# A nanobody against serine acetyltransferase

Target, serine acetyltransferase from Betaproteobacteria: MKKVPRDEFESYLKEKLGGVNKFILFSCRIKFTLFRLMIKYILHVDLPFGNLKGLRMGHPFSIVVNKGTKLGRNVTIFQGCTLGSKRGGNKAGAPDIGDNVIIFPNSIIIGNIKIGAGSVIGAGSVVVNDIAENMIVAGNPAIALAMVEGV

Starting nanobody, numbered sequentially along the chain: EVQLVESGGGLVQPGGSLRLSCAASGFTVSSYYIAWFRQAPGKEREGVSGIFSGVDNTYYADSVKGRFTISSDNAKNTVYLQMNSLRPEDTAVYYCARFDLFGRGRNPSDYLPYWGKGTLVTVSS

Modelled complex:
């Protein structure tokens, strides 16, 4: 089984850690309510407090990450993404995002599911089930499309 | 404006071969992940094979490895599925689909998979 080179996905990152991204990450670390409200009202970005471990935001607009979400190191999230909790039934809880996961625009990841390290969530995806490591998934509901080279 | 037109389906005996075509218009196939799916009567739609021709990458479901070959002709903007050693269990409607992994489109609908209408393959003994 051939794997997609990781550089094909990394080349699409337009903003690694610019001034806006740095401000958002700083605001999460210092737990300063005024900065968080500015981020929420101006950029519509709602992230957990704390150290977000090198989180990259490709366009830091309209990104909502439920406070119960576990984020691995060097995760990339593009605009319009929601990482949300599921309140009841199977998979109740918030997602666990592995290291180096890339989440392309307008994706929804819901529930107590594991997104394996290095995986790529294609734009517009709805992810409601566990995803293995180094998988490329897309669609609603998301399905496996291919594998990507590990980090 | 975006169109995926499958062709090449038909009736074939077990052990025979067919080549399916997915002719694309309104976009460049090398910029997207293109995949074949199939749905047999009474069963769920399943992935068969996919190609990300921009990086020369192909994928095959275990049930078709060694029998099916996916390829693209980027000049013709067309993706092919060569199906050899066909079995009765390969009988299904075959769909091609486009996935915009990177979110390059400007409209929300551009992010969703786009499905063709499908082509019927019947393998009958």
């Amino acid at each position: 089984m051939k794997k997609v080179p990781r550089d094909e996905f990394e080349s699409y990152l337009k903003e690694k850690l610019g001034g806006v991204n740095k401000f958002i990450l700083f605001s999460c670390r210092i737990k300063f309510t005024l900065f968080r409200l500015m981020i929420k009202y101006i950029l519509h970005v709602d992230l957990p407090f704390g150290n977000l471990k090198g989180l990259r935001m490709g366009h830091p607009f309209s990104i909502v990450v439920n406070k119960g979400t576990k984020l691995g190191r060097n995760v990339t999230i593009f605009q319009g993404c929601t990482l949300g909790s599921k309140r009841g039934g199977n998979k109740a809880g918030a997602p666990d995002i592995g290291d180096n996961v890339i989440i392309f625009p307008n994706s929804i990841i819901i529930g107590n599911i594991k997104i394996g390290a290095g995986s790529v969530i294609g734009a517009g995806s709805v992810v409601v089930n566990d995803i293995a490591e180094n998988m490329i998934v897309a669609g609603n509901p998301a399905i496996a499309l291919a594998m990507v080279e590990g980090v | 404006e975006v169109q995926l037109v499958e062709s090449g389906g038909g009736l074939v005996q077990p052990g025979g071969s067919l080549r399916l075509s997915c002719a694309a218009s309104g976009f460049t196939v090398s910029s997207y992940y293109i995949a074949w799916f199939r749905q047999a009567p009474g069963k769920e739609r399943e992935g068969v094979s996919g190609i990300f021709s921009g990086v020369d990458n192909t994928y095959y479901a275990d049930s078709v490895k060694g029998r099916f070959t996916i390829s693209s002709d980027n000049a013709k903007n067309t993706v092919y599925l060569q199906m050899n050693s066909l079995r009765p269990e390969d009988t299904a409607v075959y769909y091609c689909a486009r996935f915009d992994l990177f979110g390059r489109g400007r409209n929300p609908s551009d992010y969703l998979p786009y499905w063709g209408k499908g082509t019927l393959v019947t393998v009958s003994s």

All structures and binding effects described here are predicted by computation, and none is measured.

## CDR3 and the neighbouring CDR2 contacts

The first design mutates nanobody Phe102 to Gly, removing a CDR3 ring that rests against target Phe9, Tyr12 and Phe104. It is a poorer predicted binder than the starting sequence, which remains the reference until a design improves on it. No reliable complex emerges, probably because glycine leaves this aromatic cluster without a hydrophobic partner.

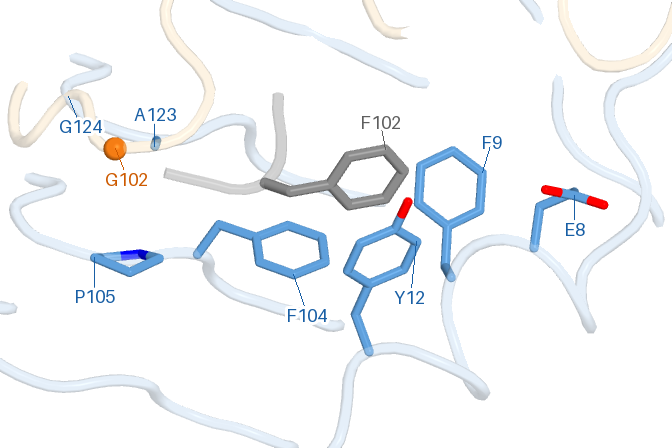
Phe102 to Gly on the reference pose, with the old residue gray, the new one orange, and target residues, including Phe9, Tyr12 and Phe104, blue. Throughout, dashed lines are the polar contacts of just the one model drawn; the text goes by what most predictions agree on, which may be fewer bonds.

Design 2 combines Asn57 to Asp, Phe99 to Ile and Phe102 to Tyr. Asn57 hydrogen-bonds to the target's Lys2 backbone and touches its Val4, while Phe99 lies against target Ala138 and Leu145. The predicted effect is negative. The binding geometry is uncertain, and no single mutation can be blamed.

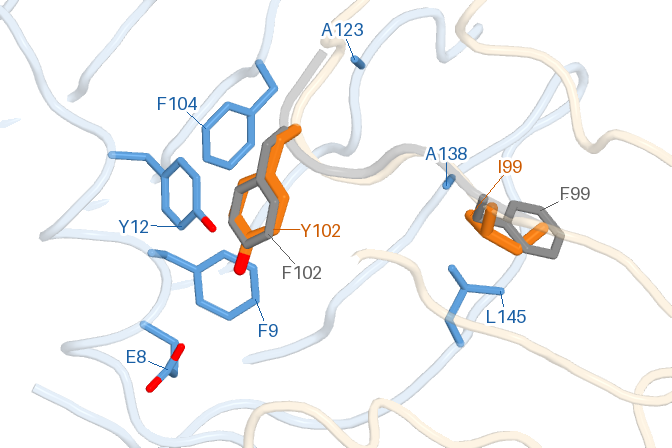
Phe102 to Tyr and Phe99 to Ile on the reference pose, with target Phe9, Tyr12, Ala138 and Leu145.

Val55 to Tyr enlarges a CDR2 residue that touches target Val4, Pro5 and Glu8. Predicted binding is essentially unchanged, and the reference keeps valine. Tyrosine contacts only target Glu8, suggesting that the other contacts at this position are dispensable.

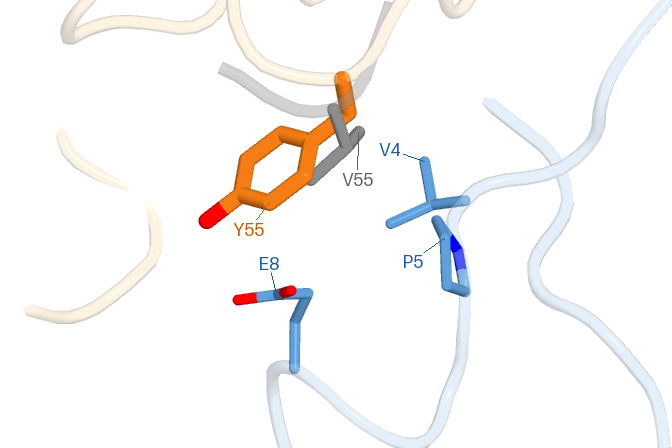
Val55 to Tyr beside target Val4, Pro5 and Glu8.

Phe99 to Asp replaces the ring on target Ala138 and Leu145 with a carboxylate. This is predicted to diminish binding. The nanobody cannot be placed reliably, plausibly because a charge gives up water here and finds only nonpolar side chains in return.

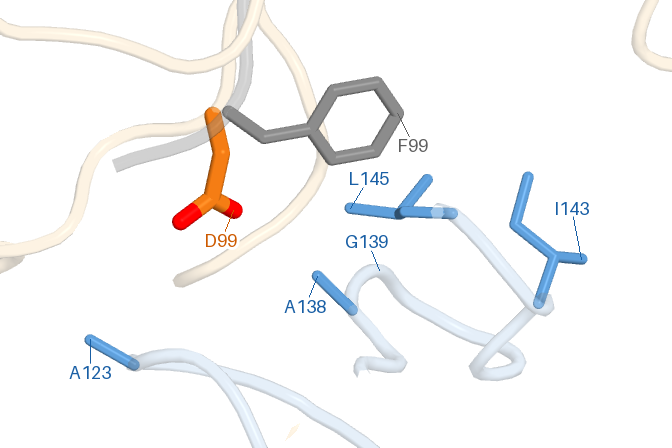
Phe99 to Asp on the reference pose, near target Ala138, Ile143 and Leu145.

Design 5 changes both of these CDR3 rings, Phe99 to Tyr and Phe102 to Ser, and adds Pro113 to Arg where proline meets target Gly139. It is a poorer predicted binder, with no dependable structure. Losing hydrophobic bulk at 102 may contribute, as in the first design.

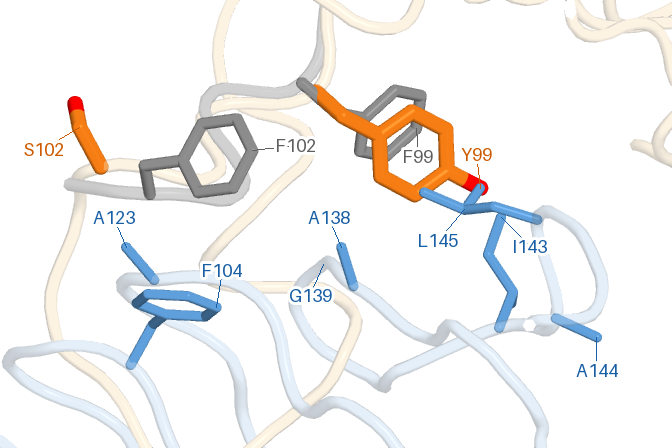
Phe102 to Ser and Phe99 to Tyr on the reference pose, with target Phe104, Ala138 and Leu145.

Next come Asp56 to Gly, Arg104 to Pro and Leu112 to Gly. Asp56 only grazes target Lys2, nanobody Arg104 leans on and hydrogen-bonds to target Tyr12, and Leu112 has no lasting partner. Together they are predicted to diminish binding. The new contacts are unresolved, but proline lacks arginine's hydrogen-bond donors, and the glycines may loosen their loops.

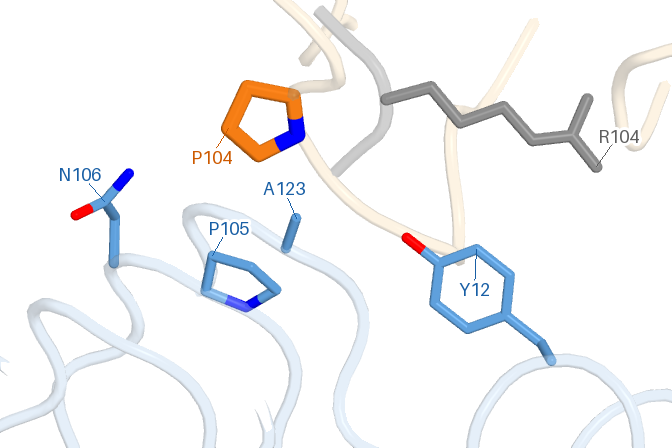
Arg104 to Pro, with target Tyr12, Pro105 and Asn106.

Design 7 joins Phe99 to Tyr with Asp100 to Glu and Tyr111 to Val. Asp100 brushes target Ala123, and Tyr111 covers target Asn106 and Ala123. The predicted effect is negative, and no clear binding mode emerges. Tyr99 appears in two poorer designs but never alone, so its own effect is unknown.

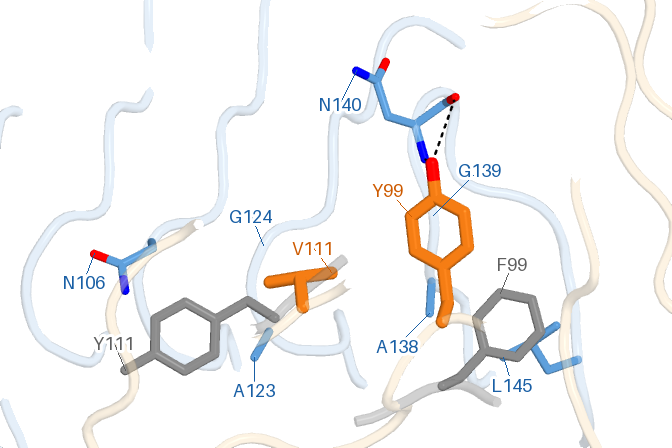
Tyr111 to Val and Phe99 to Tyr, with target Asn106, Ala123, Ala138 and Leu145.

## CDR1 and CDR2 along the target backbone

Tyr33 to Phe alters a CDR1 residue that sits against target Leu145 and Ala146 and hydrogen-bonds to the backbone of that leucine. The result is a poorer predicted binder whose placement is uncertain. Since only the hydroxyl is removed, losing its hydrogen bond is the likely cause.

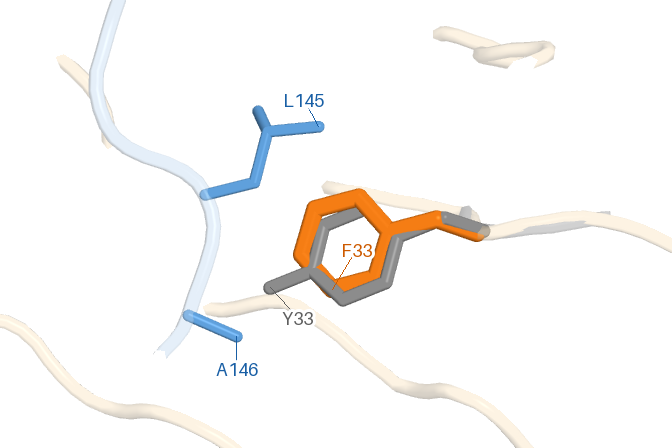
Tyr33 to Phe on the reference pose, beside target Leu145 and Ala146.

Asn57 to Ser shortens the residue that meets the target's Lys2 backbone and Val4. The mutation is predicted to boost binding, and this design becomes the reference. Serine keeps both contacts, while neighbouring Thr58 gains a backbone-to-backbone hydrogen bond with target Lys2. Closer pairing of the two chains may explain the gain.

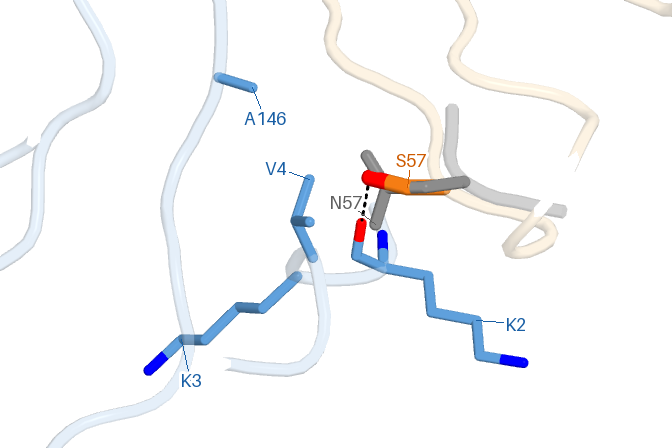
Asn57 to Ser beside target Lys2, Lys3 and Val4.

## The target's Ala123 loop and N-terminal segment

Leu101 to Val trims a residue that touches target Ile136 and shares a main-chain hydrogen bond with target Ala123. The predicted effect is neutral, so leucine stays. Valine preserves both interactions and also reaches target Phe104. A bond made by the backbone can presumably tolerate such a conservative exchange.

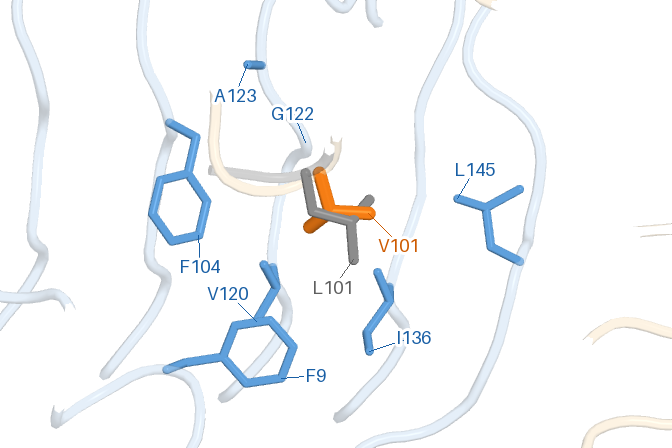
Leu101 to Val among target Phe104, Ala123 and Ile136.

Design 11 repeats Tyr33 to Phe alongside Phe52 to Leu and Asp100 to Val. In the reference, Phe52 contacts target Val4 and Glu8, and Asp100 skims target Ala123. This is a much poorer predicted binder, without a trustworthy pose. The missing Tyr33 hydroxyl probably contributes, though the other mutations may add to the loss.

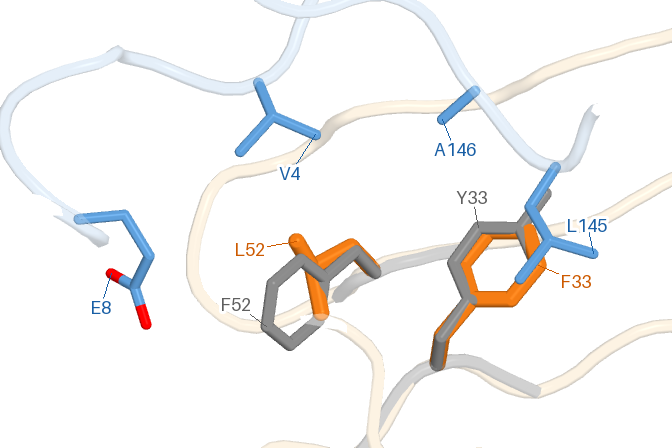
Tyr33 to Phe and Phe52 to Leu on the reference pose, with target Val4, Glu8, Leu145 and Ala146.

Design 12 carries Phe52 to His, Asp56 to Phe and Leu101 to Val. Of the replaced residues, Asp56 now forms a salt bridge with target Lys2. The predicted effect is strongly negative, and the complex is poorly defined. Because Val101 alone is neutral, suspicion falls on the lost charge pair, the more polar ring at 52, or both.

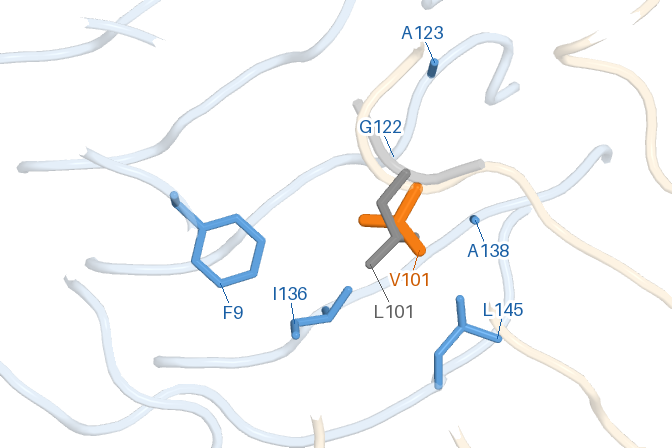
Leu101 to Val, with target Phe9, Ala123 and Ile136.

Leu112 to Gln puts an amide at a CDR3 position with no persistent target contact. The design is a better predicted binder and becomes the reference. Gln112 hydrogen-bonds to the backbone of target Gly124, Pro108 gains contact with target Asn106, and Tyr111 spreads onto target Pro105 and Gly124. A bond that leucine's side chain cannot make seems to seat the loop more fully.

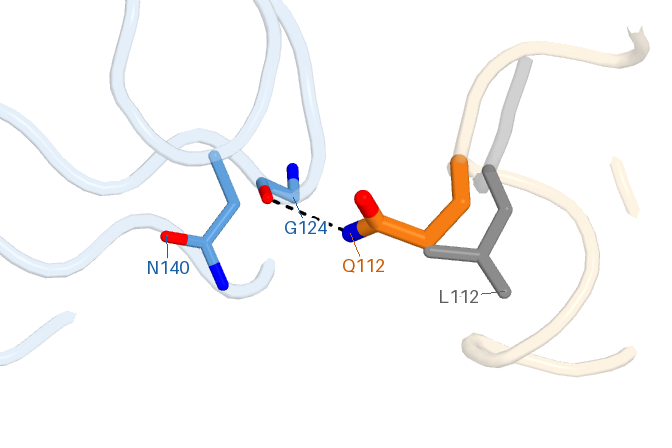
Leu112 to Gln near target Gly124 and Asn140.

## Aromatic contacts across the CDRs

Tyr33 to Gly removes the whole side chain from its site on target Leu145 and Ala146. This is predicted to diminish binding. Gly33 holds no stable contact, and the salt bridge from Asp56 to target Lys2 disappears. Tyr59 shifts from target Met1 to Met135, and Leu101 reaches target Phe9, suggesting that Tyr33 helps orient the whole nanobody.

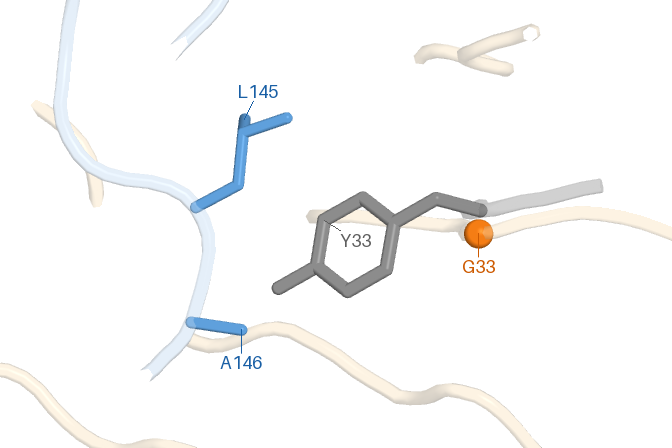
Tyr33 to Gly beside target Leu145 and Ala146.

Design 15 combines Ser57 to Asn, Phe102 to Gly and Gln112 to Gly. In the reference, Ser57 bonds to the target backbone at Lys2 and Val4, Phe102 meets target Glu8 and the aromatic cluster, and Gln112 holds target Gly124. The predicted effect is negative. Asn57 bonds to the target's Lys3 backbone instead, Gly102 makes only glancing contact, and Gly112 has no steady partner. Asp56 and Thr58 also lose their bonds to target Lys2, so the cost is probably shared.

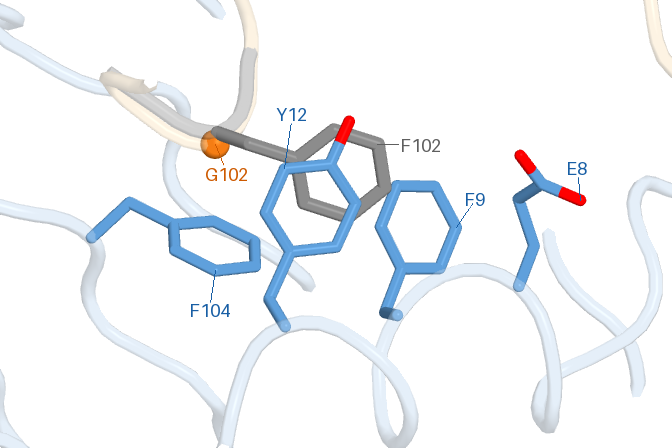
Phe102 to Gly, with target Glu8, Phe9, Tyr12 and Phe104.

Phe52 to Leu, now alone, replaces a ring resting on target Val4. Predicted binding stays about level, and the reference keeps phenylalanine. Leucine maintains the contact, while Ser57 gains a bond to the target's Lys3 backbone. An aliphatic side chain apparently suffices, making this mutation an unlikely sole cause of the loss in design 11.

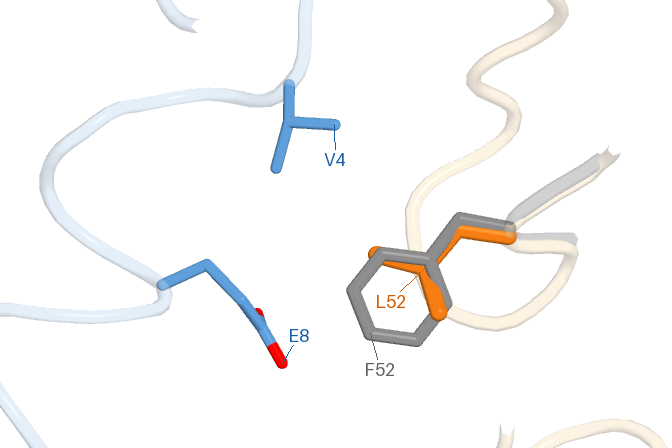
Phe52 to Leu beside target Val4 and Glu8.

Phe99 to Val, Phe102 to Val and Tyr111 to Gln remove the rings covering, respectively, the target's Ala138 and Leu145, its aromatic cluster, and its Pro105, Asn106, Ala123 and Gly124. The combination is predicted to diminish binding greatly. Val99 loses target Ala138, although Val102 still reaches the cluster. Gln111 hydrogen-bonds to target Asn106 and touches target Ala123 but gives up the other contacts. Together, the smaller side chains probably bury too little surface.

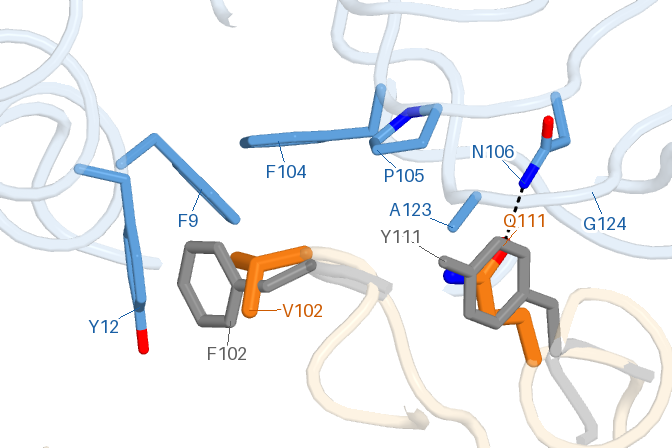
Phe102 to Val and Tyr111 to Gln, with target Phe9, Tyr12, Phe104, Asn106 and Ala123.

Design 18 makes Ser57 to Asp and Thr58 to Leu, both at residues bonded to the target's Lys2 backbone, plus Phe102 to Leu at the aromatic cluster. The predicted effect is positive, and this becomes the reference. Asp57 lies against target Lys2 and pairs with its backbone, Leu58 trades a hydrogen bond for packing along target Lys2, Lys3 and Val4, and Leu102 retains the cluster.

Elsewhere, Phe52 reaches target Phe9, Ser53 hydrogen-bonds to target Glu8, Val55 moves from target Pro5 and Glu8 to Lys2, and Tyr33 loses target Ala146. A better CDR2 fit along the lysine-rich N-terminus is a plausible explanation, but no mutation can be credited individually.

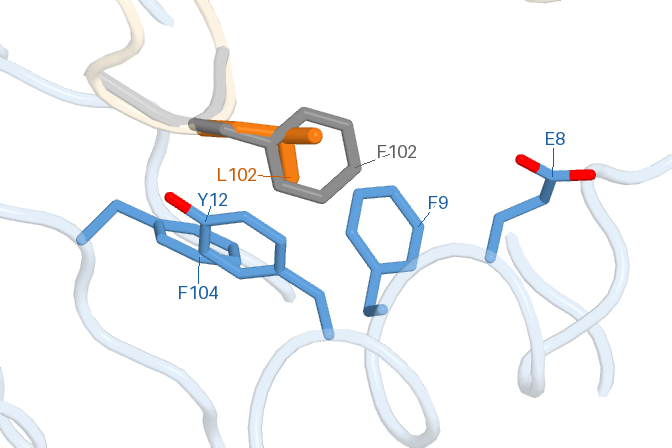
Phe102 to Leu among target Glu8, Phe9, Tyr12 and Phe104.

## The interface as a whole

Design 18 is the best overall, a far better predicted binder than the start, with a confidently modelled interface. It carries Asn57 to Asp, Thr58 to Leu, Phe102 to Leu and Leu112 to Gln.

Final sequence: EVQLVESGGGLVQPGGSLRLSCAASGFTVSSYYIAWFRQAPGKEREGVSGIFSGVDDLYYADSVKGRFTISSDNAKNTVYLQMNSLRPEDTAVYYCARFDLLGRGRNPSDYQPYWGKGTLVTVSS

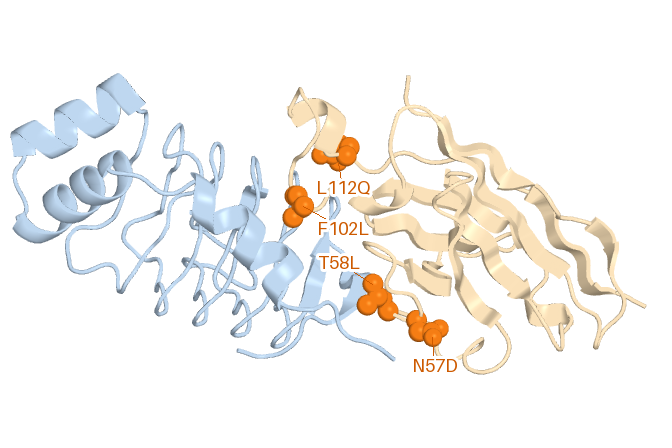
The final complex, with the target pale blue, the nanobody pale orange and side chains that differ from the start as orange spheres.

The predictions favor substantial hydrophobic side chains in CDR3: Phe99 on target Ala138 and Leu145, Leu or Val at 101 on target Ile136, and Leu or Phe at 102 against target Phe9, Tyr12 and Phe104, with Tyr111 covering the adjoining loops. They also favor hydrogen bonds to the target backbone, from Tyr33 to target Leu145, Gln112 to target Gly124, and a small polar residue at 57 to target Lys2. In the best design, acidic Asp56 and nonpolar Leu58 also engage that lysine.

Positions 52 and 55 tolerate some variation. The changes to avoid are removing the Tyr33 hydroxyl, placing an acid at 99, stripping the side chain from 102, and shrinking several CDR3 rings at once.